# Side-chain substitutions in a minibinder against 4-carboxymuconolactone decarboxylase

The target is a bacterial 4-carboxymuconolactone decarboxylase. The site addressed here is a mostly helical surface, and the binder is a helical miniprotein of 90 residues.

Target sequence: MSDSLPDDALERGLANRRKILGDAWVDRSVGNANTLNVEFQRLITCYAWDSIWSRPGLDPRTRRIMVLAITASMGRWEEFELHVRTGLQAPADAPDAAALDLDTIREVLLQTAVYAGVPAGNTGMAIVLKVLAALDRSPPKADFWSGEPAA

Starting binder sequence: SLSKPEKRLKTMERNLDKIENAEDEEEAYFYFDAAMAAYDMFAEDVLYGDDYDEDFEEKVEELKEIFDEWKEEPGDPKKEAKKVRKVLNQ

Predicted starting complex, target first:
């Protein structure tokens, strides 16, 4: 079994997974490992979190933005919500943590609405608002006609 | 300063408080759902964080029962929020 999944790929994949999803999420996945799911968890750690997330061609923030657009377009809302939450919680001064801000998320959902349909944009927006409330945050109200923050 | 789990409990409480002043049923359900999302973060911080705290672990289990029941059969958010708040105030 060890020869089919190289140890250094697993180590790199876990490190990337921690940077993007946080230590608690990874510790939960590792702590919940059992004989049914452990080989699947080893596979996704290597296949996705090392083979893709270690590639230099796109920076981690760009990759997370792509995950948001793909998951919203596909209706994979649990994964979309996870990346919104962890992206908003990521430290802004650590580029490899792929931090997100609300301006970026807004742009993703606007583009998703045009290319994948307004309902995907609506659902994504509702989930972002829910996550913000769960983080004890609320975006300022805005005047609909001007688009500017309300006084 | 508050620990991560303490911050999560405060966030849950603030979302529950917004239910009391909700303008309609849709808004009440929204804030209850936000409280559940905060609970998920609380449970992660307690179960997989560095510091053991028996009181927090008890709250994780008690809140889990309330939220699991809600997911199977949602009811009145204001009524259910009172159950959650009792656990937070223990």
């Amino acid at each position: 079994m060890s020869d089919s999944l190289p140890d250094d790929a697993l180590e790199r994949g876990l490190a990337n997974r921690r940077k993007i999803l946080g230590d608690a999420w990874v510790d939960r996945s590792v702590g919940n490992a059992n004989t049914l799911n452990v080989e699947f968890q080893r596979l996704i750690t290597c296949y996705a979190w090392d083979s893709i997330w270690s590639r230099p061609g796109l920076d981690p923030r760009t990759r997370r933005i792509m995950v948001l657009a793909i998951t919203a377009s596909m209706g994979r809302w649990e994964e979309f919500e996870l990346h919104v939450r962890t992206g908003l919680q990521a430290p802004a001064d650590a580029p490899d943590a792929a931090a997100l801000d609300l301006d970026t998320i807004r742009e993703v959902l606007l583009q998703t609405a045009v290319y994948a349909g307004v309902p995907a944009g609506n659902t994504g927006m509702a989930i972002v608002l829910k996550v913000l409330a769960a983080l004890d945050r609320s975006p300022p109200k805005a005047d609909f006609w001007s688009g500017e923050p309300a006084a | 300063s508050l620990s991560k789990p303490e911050k999560r409990l405060k966030t849950m409480e603030r979302n529950l408080d917004k239910i009391e002043n909700a303008e309609d049923e849709e808004e009440a359900y929204f804030y209850f759902d936000a409280a559940m999302a905060a609970y998920d973060m609380f449970a992660e911080d307690v179960l997989y964080g560095d510091d053991y705290d028996e009181d927090f672990e008890e709250k994780v289990e008690e809140l889990k029962e309330i939220f699991d029941e809600w997911k199977e059969e949602p009811g009145d958010p204001k009524k259910e929020a009172k159950k959650v708040r009792k656990v937070l105030n223990q």

One part of the target site runs from L129 to L135 and is largely nonpolar, with K130 along it and the acidic D136 in the following loop. The other is more highly charged and includes A24, D27, R28 and R85. In the starting binder, T11, R14 and N15 of helix 1 meet the target around A133 to D136, while helix 2 spans both parts, from F30 to Y48.

All structures and binding outcomes described here are predicted by computation, and none has been measured. Each variant is compared with the parent sequence, meaning the best design up to that point.

## K to E at position 7

The variant with K to E at position 7 scores above the starting design and becomes the parent sequence. Neither side chain keeps a contact with the target from this position in helix 1. The charge reversal may act within the binder or at long range, but the contacts do not explain the gain.

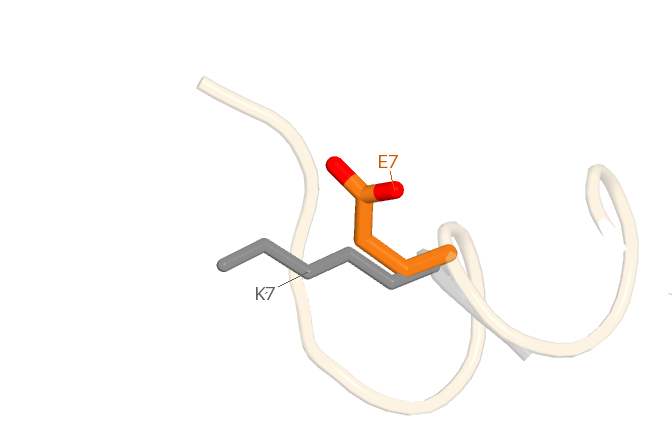
K to E at position 7, with the old side chain gray and the new one orange; target residues, blue in other close-ups, are too distant to be drawn. Throughout, dashed lines are the polar contacts of just the one model drawn; the description keeps to bonds found in a majority of the models.

## E to L at position 44

With E to L at position 44, the design is far less likely to bind, by the model. In the parent, E44 of helix 2 forms salt bridges with target R28 and R85. Leucine cannot pair with either charge, which may be why the binder has no reliable placement in this sequence background. The substitution is set aside.

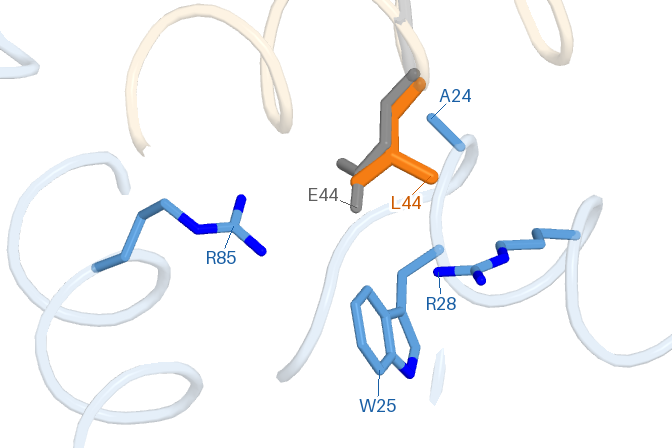
E to L at position 44, beside target A24, W25, R28 and R85.

## A to Q at position 37

Changing A to Q at position 37 is expected to reduce affinity sharply. The alanine, in helix 2, only grazes target E81, K130 and A134, and the glutamine variant yields no dependable complex. A light contact need not mean spare room: the gap is probably too narrow for a longer, polar side chain. Alanine stays.

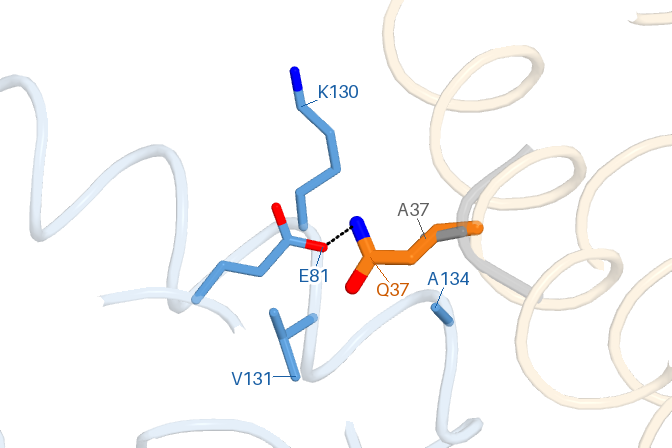
A to Q at position 37, with target E81, K130, V131 and A134.

## R to T at position 8

The substitution of R to T at position 8 scores below the parent sequence and is dropped. R8 reaches from helix 1 to brush target Q89 and L135, whereas with threonine the binder's placement is uncertain. The shorter reach of threonine, or its weaker tendency to form helix, could account for the loss.

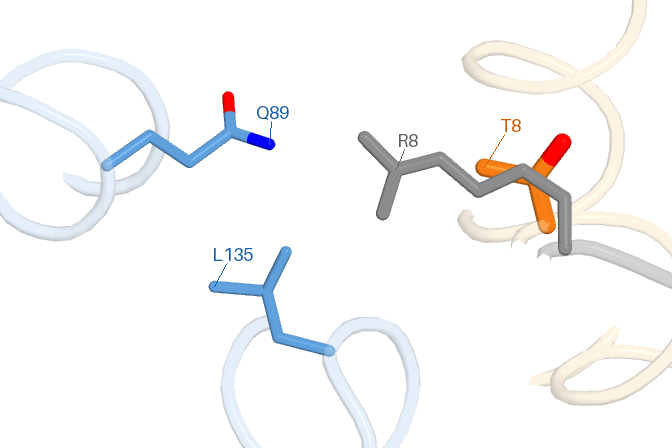
R to T at position 8, near target Q89 and L135.

## M to A at position 41

A variant carrying M to A at position 41 scores far below the parent sequence. M41 of helix 2 lies against target R85, A134 and L135, where its flexible, nonpolar chain can follow an uneven surface. Alanine presumably leaves that space empty, and no convincing complex is predicted. Methionine is retained.

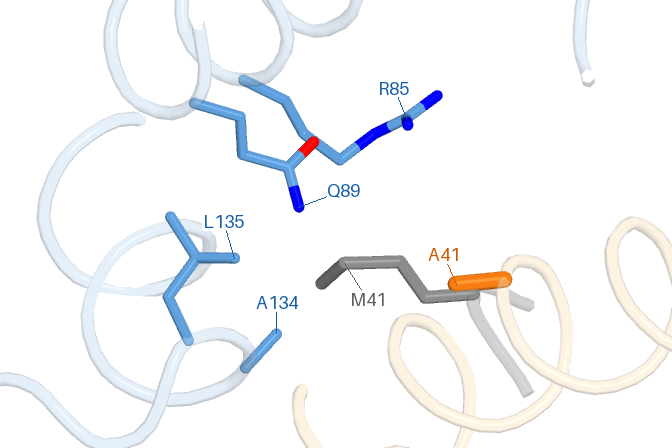
M to A at position 41, among target R85, Q89, A134 and L135.

## F to E at position 30, D to I at 33 and A to W at 38

Together, F to E at position 30, D to I at position 33 and A to W at position 38 make binding much less likely, by the model. Along helix 2 of the parent, F30 covers target L129, K130 and A133, D33 skims K130, and A38 sits against A134. The variant cannot be placed with confidence. A charge on a nonpolar patch and a bulky ring in a tight space are both plausible causes, but their effects cannot be separated. None of the three is kept.

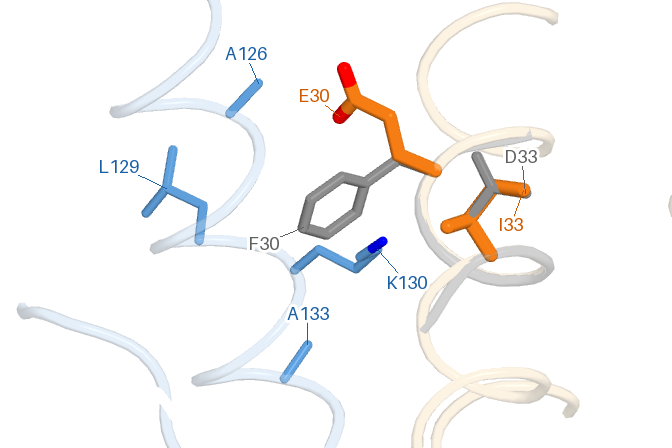
F to E at position 30 and D to I at position 33, laid onto the parent's pose, with target A126, L129, K130 and A133.

## T to I at position 11

The change from T to I at position 11 is expected to enhance affinity, and it enters the parent sequence. Both residues rest against target A134 and D136 from helix 1. Isoleucine keeps the branched shape of threonine but has an ethyl group in place of the hydroxyl, so it probably buries more nonpolar surface against the same partners.

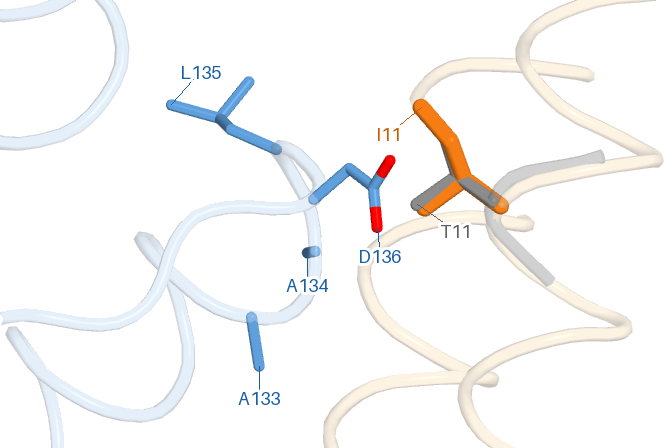
T to I at position 11, facing target A133, A134, L135 and D136.

## E to K at position 57

With E to K at position 57, the variant scores below the parent sequence, so glutamate remains. This helix 3 position has no lasting target contact in either form. Elsewhere, however, binder E44 loses its packing against target A24 and its salt bridge to R85, and binder Y48 loses contact with target D27. The effect appears to be indirect, perhaps a small shift in how helix 2 sits.

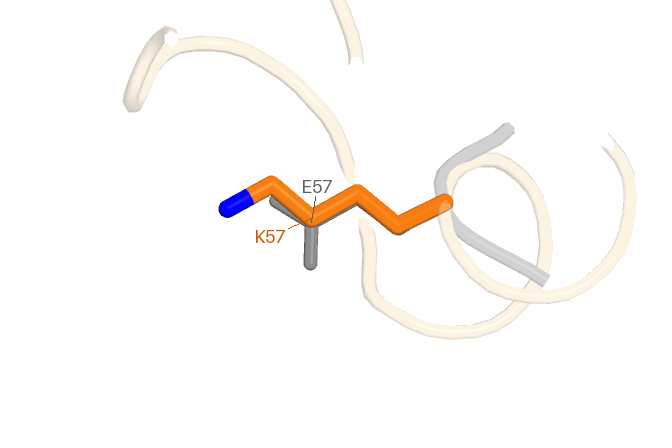
E to K at position 57, with no target residue near enough to show.

## F to Y at position 30

By the model, F to Y at position 30 leaves the design far less likely to bind. Phenylalanine lies across target L129, K130 and A133, and adding a single hydroxyl is enough to leave the complex poorly defined. The patch seems to suit a purely nonpolar ring, possibly because the hydroxyl is costly to accommodate or to strip of water. F30 is kept.

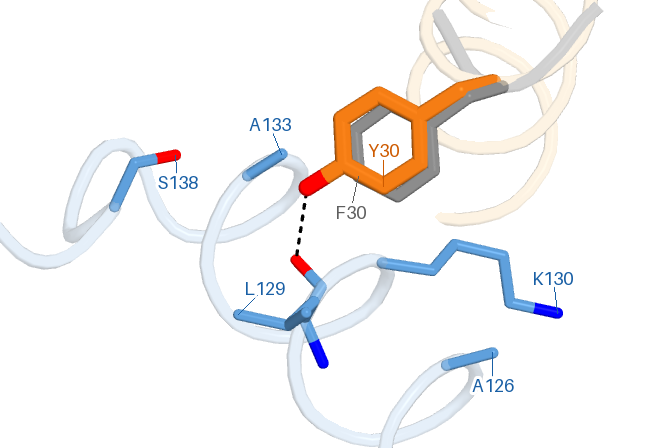
F to Y at position 30, with target A126, L129, K130, A133 and S138.

## I to V at position 11, F to Y at 30 and E to D at 44

The combination of I to V at position 11, F to Y at position 30 and E to D at position 44 scores far below the parent sequence and is discarded. V11 still meets target A134 and D136. Y30 keeps the ring's contacts and adds a hydrogen bond to the backbone of target L129. D44 pairs with target R28, where E44 touches A24 and pairs with R85, and binder M41 loses contact with target A134. Tyrosine is a likely contributor, given its result alone, though the two shortened side chains may also matter. A new hydrogen bond does not guarantee a better design.

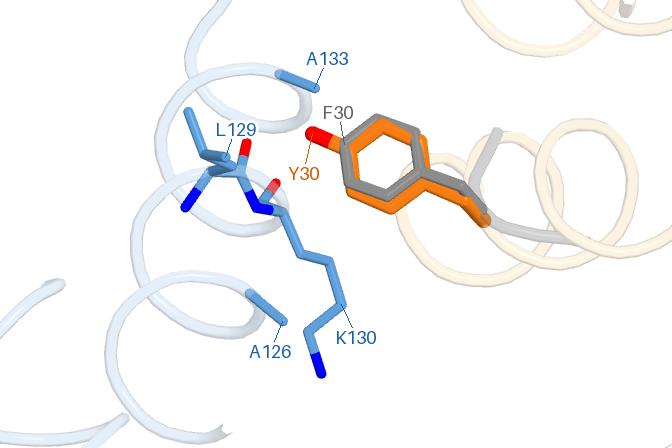
F to Y at position 30 in the triple variant, beside target A126, L129, K130 and A133.

## I to R at position 11, A to Q at 38 and Y to F at 48

Introducing I to R at position 11, A to Q at position 38 and Y to F at position 48 is expected to reduce affinity greatly. In the parent, I11 and A38 both touch target A134, while Y48 lies on target D27 and R28 and hydrogen-bonds to N32. The variant brings two long polar chains to that alanine and removes the tyrosine hydroxyl. Any of these could explain why it finds no settled binding mode, and the parent stands.

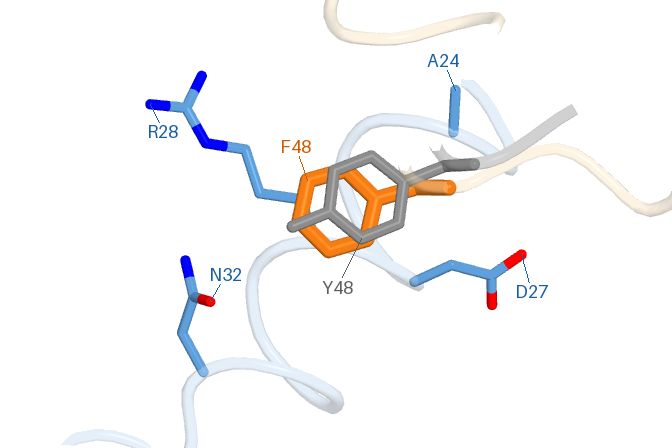
Y to F at position 48, with target A24, D27, R28 and N32.

## V to A at position 46

The variant with V to A at position 46 is more likely to bind, by the model, and is carried forward. Neither residue holds a contact with the target, so the interface offers no direct explanation. Alanine favors helices more than valine does and may steady helix 2 between positions 44 and 48.

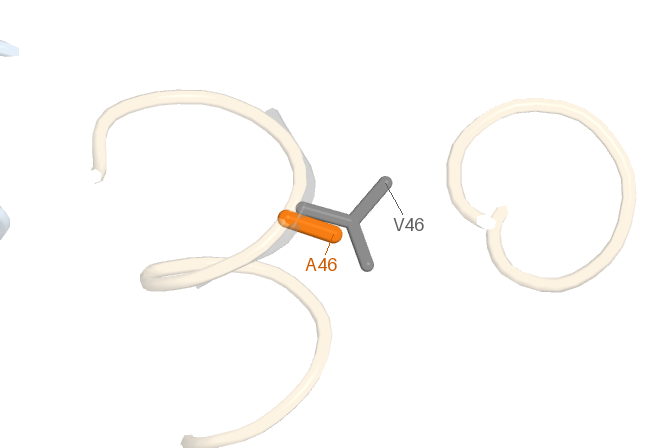
V to A at position 46, with no target residue within drawing distance.

## N to Q at position 15

Exchanging N to Q at position 15 leaves the design scoring about level with the parent sequence, which keeps asparagine. Both amides touch target A133 from helix 1 and hydrogen-bond to its backbone. Glutamine also bonds to target D136, a gain that may be offset by the cost of ordering a longer chain.

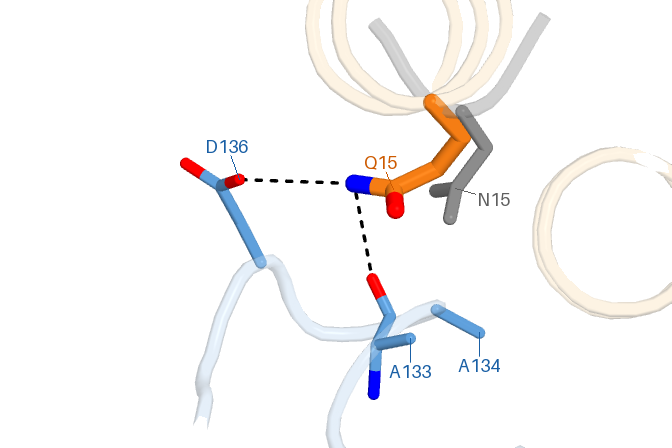
N to Q at position 15, near target A133, A134 and D136.

## D to W at position 45

A large reduction in affinity is expected from D to W at position 45. The aspartate, in helix 2, makes only glancing contact with target A24, and tryptophan forms no stable contact at all. So small a difference in contacts does not explain the size of the loss. Aspartate stays.

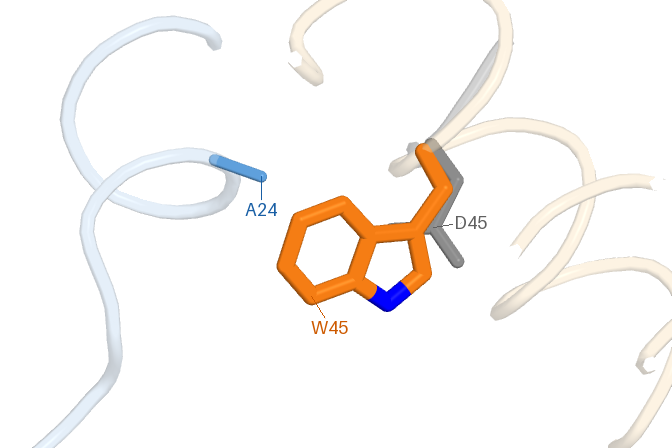
D to W at position 45, with target A24.

## N to Q at position 15, A to V at 38 and D to E at 45

A variant combining N to Q at position 15, A to V at position 38 and D to E at position 45 scores far below the parent sequence and is not adopted. The parent residues meet target A133, A134 and, faintly, A24, respectively, while the variant has no trustworthy placement. Since Q15 is neutral alone, suspicion falls on valine crowding target A134, on the longer acid at position 45, or on both.

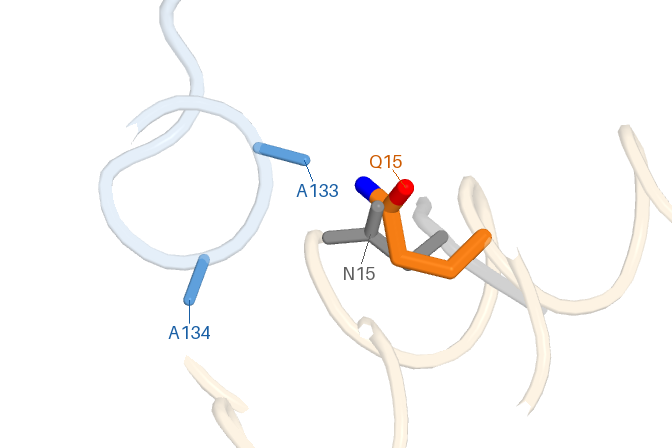
N to Q at position 15 in the triple variant, beside target A133 and A134.

## M to W at position 41

With M to W at position 41, binding is less likely, by the model, and methionine remains. Tryptophan keeps the contacts with target R85, A134 and L135 and also reaches V131. However, binder R8 now lies close to target R85, bringing two positive charges together. That repulsion, or the poorer fit of a rigid ring, may outweigh the added packing.

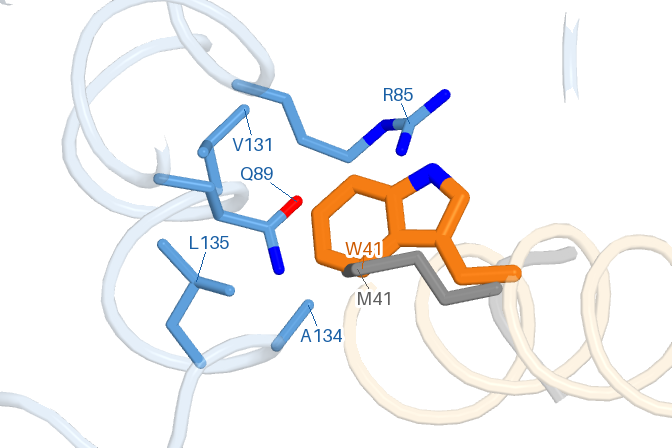
M to W at position 41, among target R85, Q89, V131, A134 and L135.

## E to L at position 44, E to N at 73 and K to R at 78

Taken together, E to L at position 44, E to N at position 73 and K to R at position 78 are expected to enhance affinity, and all three join the parent sequence. E44 touches target A24 and W25 and forms a salt bridge with R85. L44 gives up the bridge and nestles against A24, W25 and R28, whose side chains all offer nonpolar surface. Position 73, in a loop, and position 78, in helix 4, have no persistent target contact before or after.

The same leucine scores far below its parent when tried alone in an earlier background. The difference could come from its two companions or from I11 and A46, acquired in between, so no single substitution can take the credit.

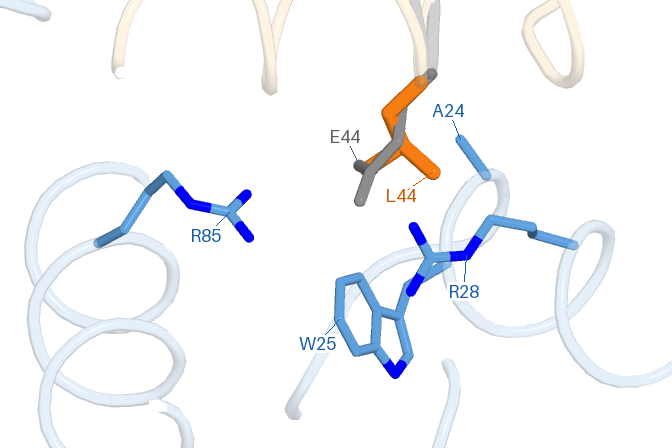
E to L at position 44 in the triple variant, with target A24, W25, R28 and R85.

## Y to E at position 48

The substitution of Y to E at position 48 scores far below the parent sequence and is rejected. Glutamate touches the same target residues as tyrosine, A24, D27 and R28, but sets a negative charge near D27. Repulsion and the loss of a broad aromatic face probably both contribute.

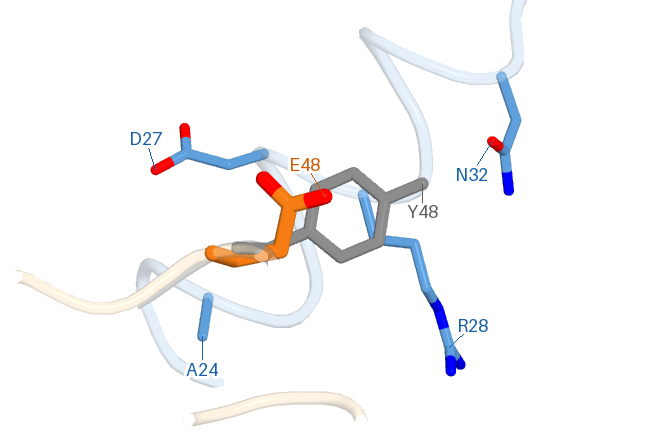
Y to E at position 48, facing target A24, D27, R28 and N32.

## The resulting design

The best design overall carries K to E at position 7, T to I at 11, E to L at 44, V to A at 46, E to N at 73 and K to R at 78. It scores far above the starting design, and its interface is predicted with confidence.

Final binder sequence: SLSKPEERLKIMERNLDKIENAEDEEEAYFYFDAAMAAYDMFALDALYGDDYDEDFEEKVEELKEIFDEWKENPGDPRKEAKKVRKVLNQ

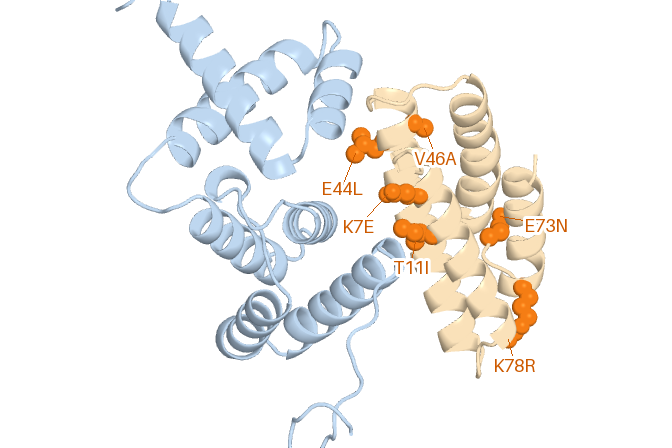
The final complex, with the target pale blue, the binder pale orange and the side chains that differ from the start as orange spheres.

## What the target asks of a binder

Against target L129 to L135, the predictions favor closely fitted nonpolar side chains: isoleucine at binder position 11, phenylalanine at 30 and methionine at 41. Alanines at 34, 37 and 38 let helix 2 approach closely, although only position 37 is tested alone. Polar contacts border this patch, with binder R8 bonding to target Q89, R14 pairing with target D136, and an amide at 15 bonding to the backbone of target A133.

Around target A24 to R28, the predictions favor tyrosine at binder position 48. Position 44 depends on context, with a salt-bridging glutamate preferred in an early background and a packing leucine in the best design. Residues without target contacts also count, as E7 and A46 show.

The predictions disfavor a hydroxyl on the ring at 30, glutamine at 37, a much smaller or bulkier residue at 41, and an acid at 48 next to target D27. They also go against threonine at 8, tryptophan at 45 and lysine at 57. Larger residues at 38 are suspect too, though that evidence comes only from combined substitutions.